Mutating a minibinder against Csa5

The target is the type I-A CRISPR-associated protein Csa5, from the TACK group: MNLKKYRDIAVLLSAVSLYSEAYSLVDRLANALSPEVAGKVVYEAARNLDTLIRRRESDFGIFEEEREGKAIVRVVMEREDKRIEYVIPGRLPSHYLIEEFLEEVKKDVSIARNVAALAMSMVAEAHASKF

The starting minibinder is: MDLEDVLEEMREEAREIAKRLKRRIEETDDPDAAYFEESDRFGEIKEEIMERHGVPEEDREELSILGMFSFLKYLSMFLPR

The predicted pose of the binder on its target:
């Protein structure tokens, strides 16, 4: 598995996981549904998140920024009248990389699980971070 | 419009639909069909919520997407590992 190639996908998945609080979604869908439909659900989630970022006009969402020459992704949500913010080092994937990744998932869902595992380590770091 | 009030209502409906979907998946010969049917039903419910709260047209796609993430959250909580 080339996790370096799909690192930006892991950034996207970590942002989705933080925003939706759905940390094991890929595994659980693949156990409950056919691999093809599980892949389509993940694909739709990723495309909808991409749309949300590009069409953002609210205080909540996923924001790609550059600070001191370093790319970061901010995840902002509101819980119990408090603003909660997470920072993930990295950048979001291009649309082409997303499409390539989703086609690979249709062929072998284990690719999604490996990239999801990387994303979960990013989630843990973001949650523990002081950034 | 209070974004959090709309999302809270969507979260409540997302929870109930996800719970029903889990049950249907356990009982059906066609879990894929159960997923699509419940997802479509949740889409209709989101439209009803946004209409009732008078959500401006330009905000509806964003709120619908946020509602979908609530649905996926509850589904990931209810489906077995």
């Amino acid at each position: 598995m080339n996790l370096k190639k799909y690192r930006d996908i892991a950034v996207l998945l970590s942002a989705v996981s933080l925003y939706s609080e759905a940390y094991s979604l890929v595994d659980r869908l693949a156990n409950a549904l056919s691999p093809e439909v599980a892949g389509k659900v993940v694909y739709e989630a990723a495309r909808n998140l991409d749309t949300l970022i590009r069409r953002r006009e609210s205080d909540f969402g996923i924001f790609e920024e550059e600070r001191e020459g370093k790319a970061i992704v901010r995840v902002v949500m509101e819980r119990e009248d408090k603003r909660i913010e997470y920072v993930i080092p990295g950048r979001l994937p291009s649309h082409y990389l997303i499409e390539e990744f989703l086609e690979e998932v249709k062929k072998d869902v284990s690719i999604a699980r490996n990239v999801a595992a990387l994303a979960m380590s990013m989630v843990a770091e973001a949650h523990a971070s002081k950034f | 419009m209070d974004l959090e009030d709309v999302l809270e209502e969507m979260r409540e409906e997302a929870r109930e639909i996800a719970k029903r979907l889990k049950r249907r998946i356990e009982e059906t010969d066609d879990p894929d069909a159960a997923y699509f049917e419940e997802s479509d039903r949740f889409g209709e419910i989101k439209e009803e919520i946004m209409e009732r709260h008078g959500v401006p047209e330009e905000d509806r796609e964003e709120l619908s997407i946020l509602g979908m993430f609530s649905f996926l959250k509850y589904l990931s909580m209810f489906l077995p590992r």

All structures and binding changes here are predictions of a computational model, not experimental observations.

Step 1. What do P31S and D32I do to the starting design, the initial parent? In binder helix 2, Pro31 grazes target Ala32 and Leu33, while Asp32 hydrogen-bonds to target Ser34, including its backbone, and rests against Val37. Result: Predicted affinity falls sharply, and the parent is kept. The model cannot place the variant reliably. Isoleucine's side chain cannot hydrogen-bond, a likely cost, though losing the proline may also matter.

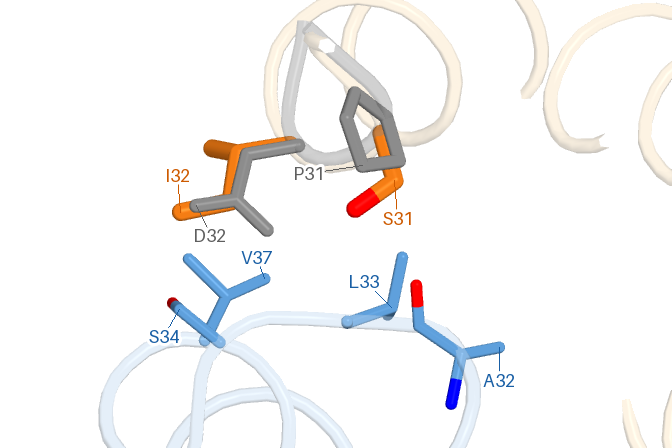
D32I and P31S, overlaid on the parent's pose near target Ala32, Leu33, Ser34 and Val37, with old side chains gray, new ones orange and target residues blue. Dashes in these pictures mark polar contacts in a single prediction; a bond that most other predictions lack is treated as absent in the text.

Step 2. How does the binder respond to Y35M and I65S? Its Tyr35, in helix 2, lies against target Leu33 and Val41; its Ile65, in helix 3, meets target Asn48, Thr51 and Leu52. Result: The calculation strongly disfavors the pair, which is dropped. No dependable pose emerges. Trading a ring for a flexible chain and a branched hydrocarbon for a small polar group probably weakens nonpolar packing.

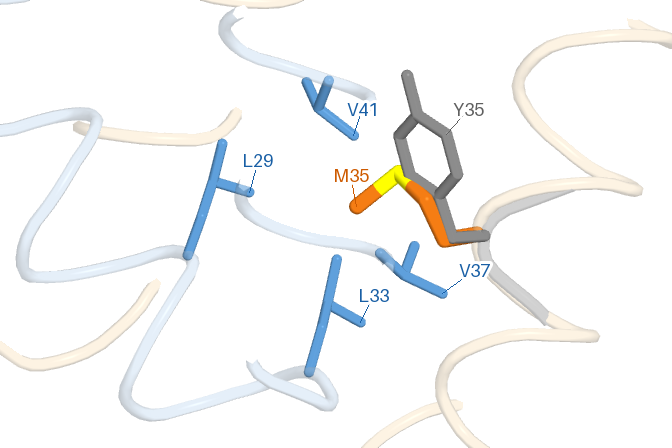
Y35M, overlaid on the parent's pose beside target Leu29, Leu33, Val37 and Val41.

Step 3. What follows from E62K, K73Y and P80D? In binder helix 3, Glu62 brushes target Leu52, Glu57 and Ser58, while Lys73 touches target Ser20 and forms a salt bridge with Glu21. The binder's loop residue Pro80 lightly touches target Arg28 and Asn31. Result: The variant scores far below the parent and is discarded. Its placement is uncertain. Tyrosine cannot keep the salt bridge, but the charge reversal at 62 or the loop change could also be responsible.

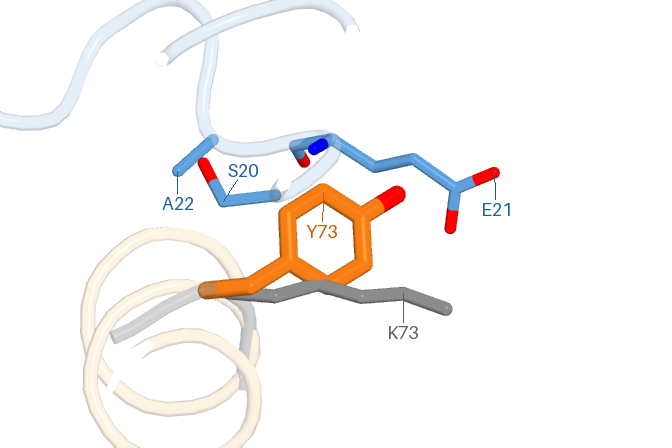
K73Y, overlaid on the parent's pose near target Ser20, Glu21 and Ala22.

Step 4. Where do M68L, K73F and L79F lead? Binder Met68, in helix 3, contacts target Asn48, and binder Lys73 pairs with target Glu21. The binder's loop residue Leu79 lies against target Arg28 and Ala32, with a backbone hydrogen bond to the arginine. Result: The set is predicted to diminish binding, so the parent stays. Without a trustworthy pose, the cause is unclear; the rigid new rings may fit poorly.

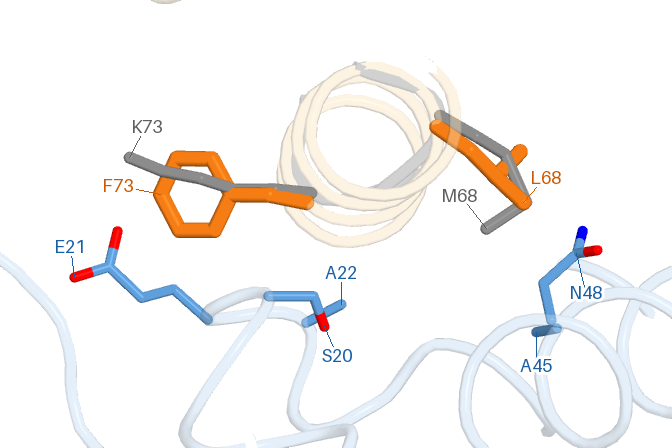
K73F and M68L, overlaid on the parent's pose near target Ser20, Glu21, Ala45 and Asn48.

Step 5. What about F69L with K73L, both in helix 3? Binder Phe69 contacts target Val16, Tyr19, Ser20 and Leu49, and binder Lys73 bridges to target Glu21. Result: Predicted affinity is essentially unchanged, and the parent is retained. The binder shifts: its Leu69 meets target Ser14 and Ala45, and its Leu73 only skims Ser17 and Glu21. Binder Leu3, Leu7 and Glu62 gain contacts with target Leu3, Tyr6 and Arg7, respectively, perhaps offsetting the lost salt bridge and packing.

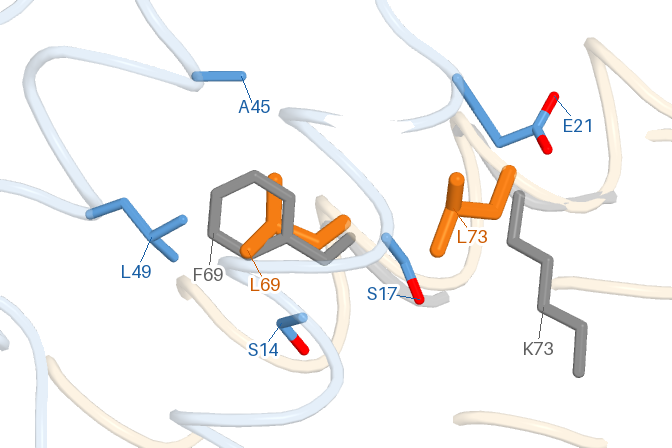
F69L and K73L near target Ser14, Ser17, Glu21, Ala45 and Leu49, with the old binder overlaid on the new pose.

Step 6. What comes of L3D, E4S and D59E? Binder Leu3 and Glu4, in helix 1, and Asp59, in helix 3, have no lasting contact with the target. Result: The trio is predicted to boost binding and becomes the parent. In a shifted pose, binder Asp3 and Glu59 form salt bridges with target Arg7, while binder Ser4 and Leu7 settle against target Tyr6. Binder Glu62 now bridges to target Arg7 and Arg55. Some helix 3 packing is lost, but gathering carboxylates around a positive arginine plausibly outweighs it.

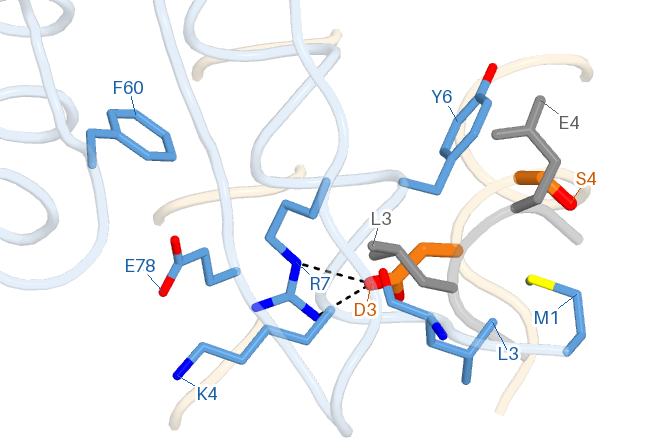
L3D and E4S near target Leu3, Lys4, Tyr6 and Arg7.

Step 7. How do F69Y and M77S fare in helix 3? In this parent, binder Phe69 sits against target Ser14, Ala45 and Leu49, and binder Met77 has no persistent partner. Result: The calculation favors the pair, which is carried forward. Binder Tyr69 contacts target Ser14, Ser17, Leu18 and Leu49, hydrogen-bonding to Ser17 and the Leu18 backbone. Binder Lys73 also bonds to target Ser17, while binder Ser77 just grazes target Arg28. A ring bearing a hydroxyl seems to suit this partly polar patch, although Ser77 may contribute.

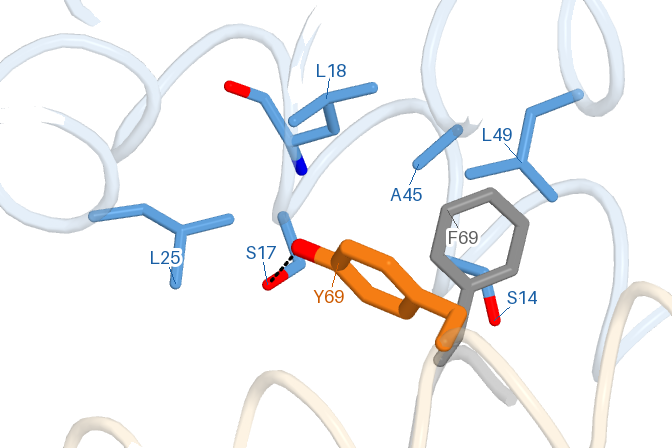
F69Y among target Ser14, Ser17, Leu18, Ala45 and Leu49.

Step 8. What is the effect of F36N and E61D? Binder Phe36, in helix 2, covers target Val37, and binder Glu61, in helix 3, forms a salt bridge with target Arg55. Result: Predicted affinity drops steeply, leaving the parent in place. The model finds no convincing arrangement. Polar asparagine is probably a poor partner for valine, and aspartate keeps the charge but may lack the reach.

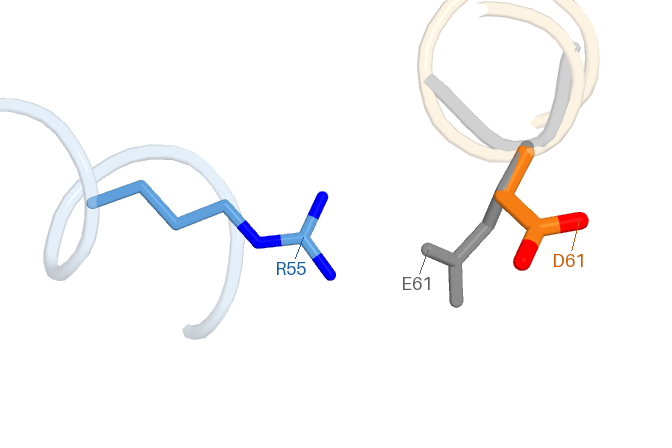
E61D, overlaid on the parent's pose beside target Arg55.

Step 9. What changes with D3N and E62R? Binder Asp3 touches target Leu3 and pairs with Arg7. Binder Glu62 rests on target Leu52 and forms salt bridges with Arg7, Arg55 and Arg56. Result: This variant scores well below the parent and is set aside. The pose moves, binder Asn3 loses steady contact, and binder Arg62 merely brushes target Leu52, Arg55 and Glu57. The binder also loses its packing on target Tyr6 and its Glu59 salt bridge. Neutralizing one acid and reversing another likely spoils the match to these arginines.

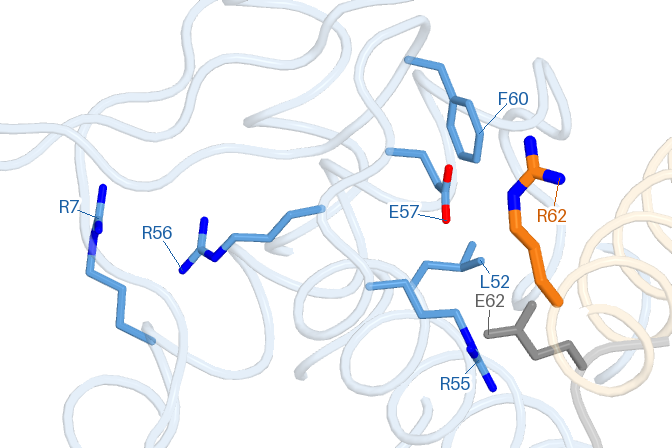
E62R near target Arg7, Leu52, Arg55, Arg56 and Glu57.

Step 10. How does helix 3 respond to I65F and L75M? Binder Ile65 nestles against target Asn48, Leu49 and Leu52, and binder Leu75 meets target Leu29. Result: A large loss of binding is predicted, so neither is kept. The pose is unreliable. Both replacements are hydrophobic, which suggests a problem of shape, perhaps crowding by the phenyl ring.

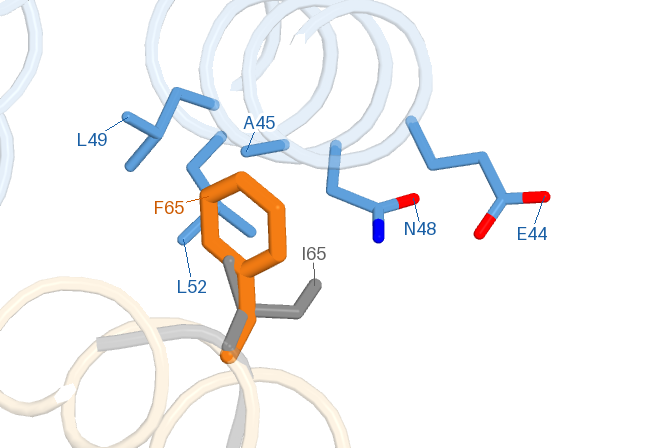
I65F, overlaid on the parent's pose near target Ala45, Asn48, Leu49 and Leu52.

Step 11. What do K46M and L75Y bring? Binder Lys46, in helix 2, makes no stable target contact, while binder Leu75 leans on target Leu29. Result: Predicted affinity rises, and this variant takes over as parent. Binder Met46 still has no steady partner, and binder Tyr75 keeps the contact with target Leu29. Binder Leu72 and Leu79 gain packing on target Leu29 and Arg28, respectively, though binder Ser76 loses a backbone hydrogen bond to that arginine. The broader ring may tighten local packing, but an indirect effect of Met46 remains possible.

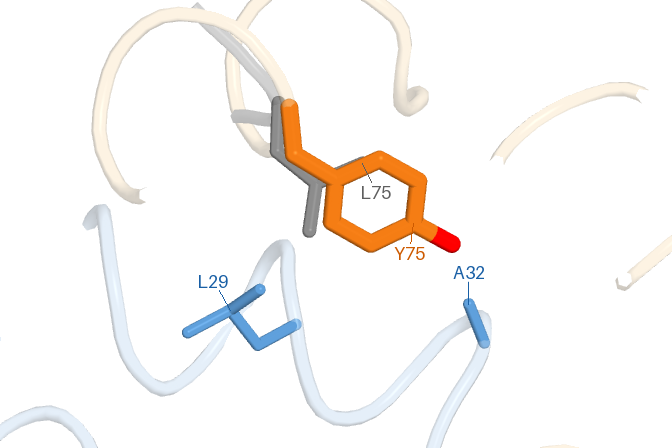
L75Y beside target Leu29 and Ala32.

Step 12. What happens with D32S, S76Q and R81D? Binder Asp32 hydrogen-bonds to target Ser34, and binder Ser76, in helix 3, skims target Leu25, Arg28 and Leu29. The binder's terminal Arg81 lies near the like-charged target Arg28. Result: The combination is heavily disfavored by the calculation and is not adopted. No credible pose appears. Any relief of charge repulsion may be outweighed by losing the carboxylate at 32 or enlarging residue 76.

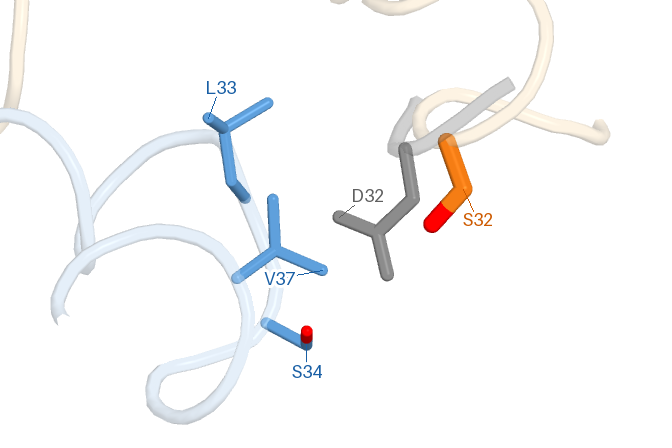
D32S, overlaid on the parent's pose near target Leu33, Ser34 and Val37.

Step 13. How do D3G and S4T play out in helix 1? Binder Asp3 forms a salt bridge with target Arg7, and binder Ser4 touches target Tyr6. Result: Predicted affinity falls a long way, and the parent stands. Binder Thr4 still meets target Tyr6, but binder Gly3 only grazes target Leu3, and binder Glu62 loses its bridge to target Arg55. As in step 9, removing the acid at 3 is a likely cost; glycine may also loosen the helix.

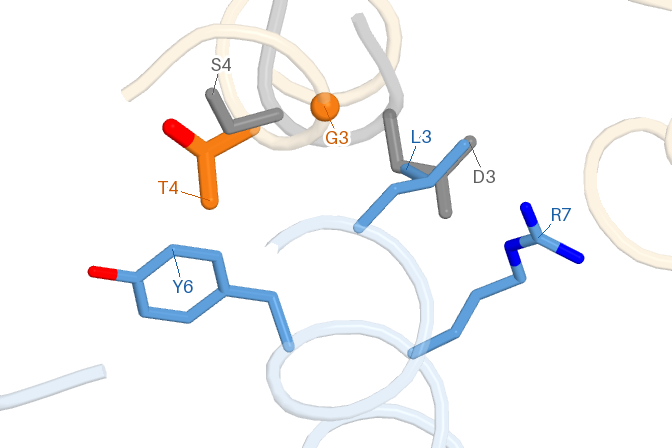
D3G and S4T near target Leu3, Tyr6 and Arg7.

Step 14. What do D32T and I65G do together? Binder Asp32 bonds to target Ser34 and touches Val37, while binder Ile65 contacts target Asn48 and Leu52. Result: The pair scores far below the parent, which is kept. The model cannot settle on a pose. Threonine's hydroxyl may be a poor substitute for a carboxylate, and glycine leaves no side chain for packing.

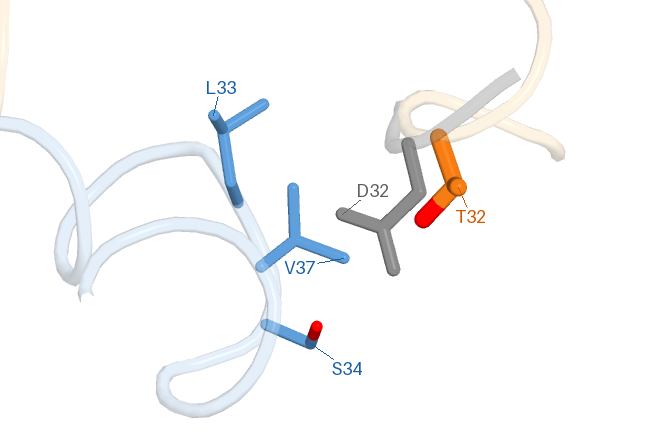
D32T, overlaid on the parent's pose near target Leu33, Ser34 and Val37.

Step 15. What follows from Y35L, Y75L and L79I? Binder Tyr35 lies against target Leu33 and Val41, binder Tyr75 against target Leu29, and binder Leu79 against target Arg28, Leu29 and Ala32. Result: These mutations are predicted to diminish binding greatly and are dropped. The placement is doubtful. Leucines may cover this nonpolar surface less fully than tyrosines, and isoleucine's different branching could add to the loss.

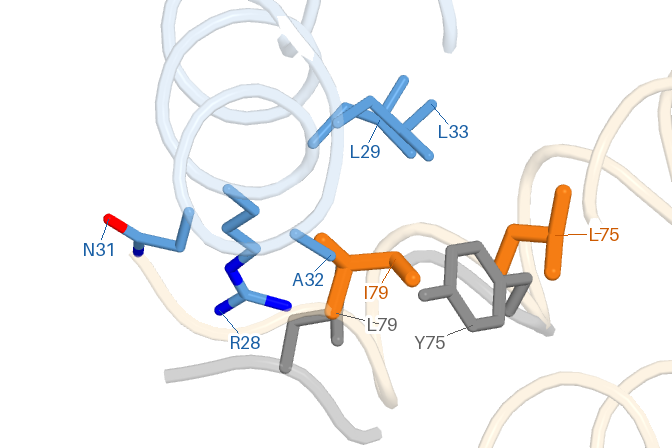
L79I and Y75L, overlaid on the parent's pose near target Arg28, Leu29, Asn31 and Ala32.

Step 16. How do Y69L, K73L and S76L fare? Binder Tyr69 hydrogen-bonds to target Ser17 and the Leu18 backbone, binder Lys73 engages target Ser17 and Glu21, and binder Ser76 brushes target Leu25, Arg28 and Leu29. Result: The calculation strongly disfavors the variant, and the parent remains. In a shifted pose, binder Leu76 packs against target Leu25 and Leu29, but binder Leu69 makes only glancing contact and Leu73 nothing steady. Leucines at 69 and 73 were tolerated in step 5; this parent may depend more on polar bonds there, or Leu76 may displace the helix.

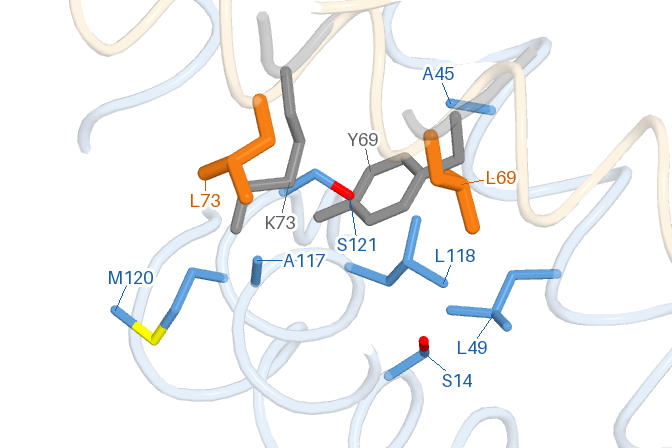
Y69L and K73L, with target Ser14, Ala45 and Leu49 among the residues drawn.

The best design comes from step 11 and carries L3D, E4S, K46M, D59E, F69Y, L75Y and M77S. It scores far above the start, with a confidently predicted interface: MDDSDVLEEMREEAREIAKRLKRRIEETDDPDAAYFEESDRFGEIMEEIMERHGVPEEEREELSILGMYSFLKYYSSFLPR

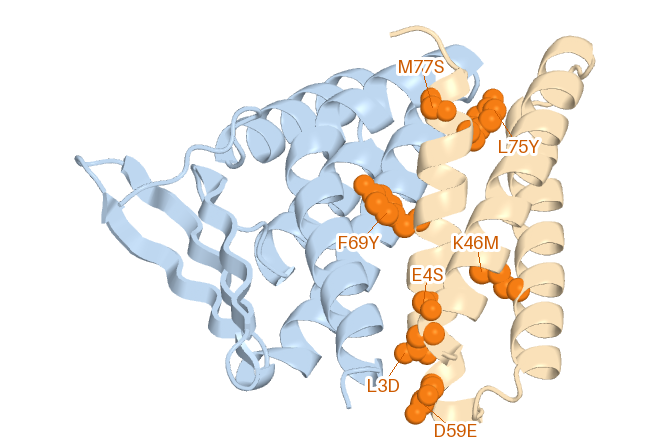
The final complex, with the target pale blue, the binder pale orange and side chains that differ from the start as orange spheres.

What does Csa5 want from a binder? Because mutations always came in groups, preferences at single positions are inferences. The predictions favor acids facing the target's arginines: binder Asp3, Glu59 and Glu62 around target Arg7, with Glu61 and Glu62 reaching target Arg55. They also favor polar partners elsewhere: binder Asp32 for target Ser34, and binder Tyr69 and Lys73 for target Ser17, the lysine also pairing with Glu21.

For packing, the model favors a small residue at binder position 4 beside target Tyr6, aromatic rings at binder 35, 36 and 75 against target Leu33, Val37 and Leu29, respectively, isoleucine at binder 65 against target Leu52, and leucine at binder 79 near target Ala32. The predictions argue against removing the acids at binder 3 and 32, placing a positive charge at 62, shrinking or enlarging Ile65, and trading the interface tyrosines for aliphatic side chains.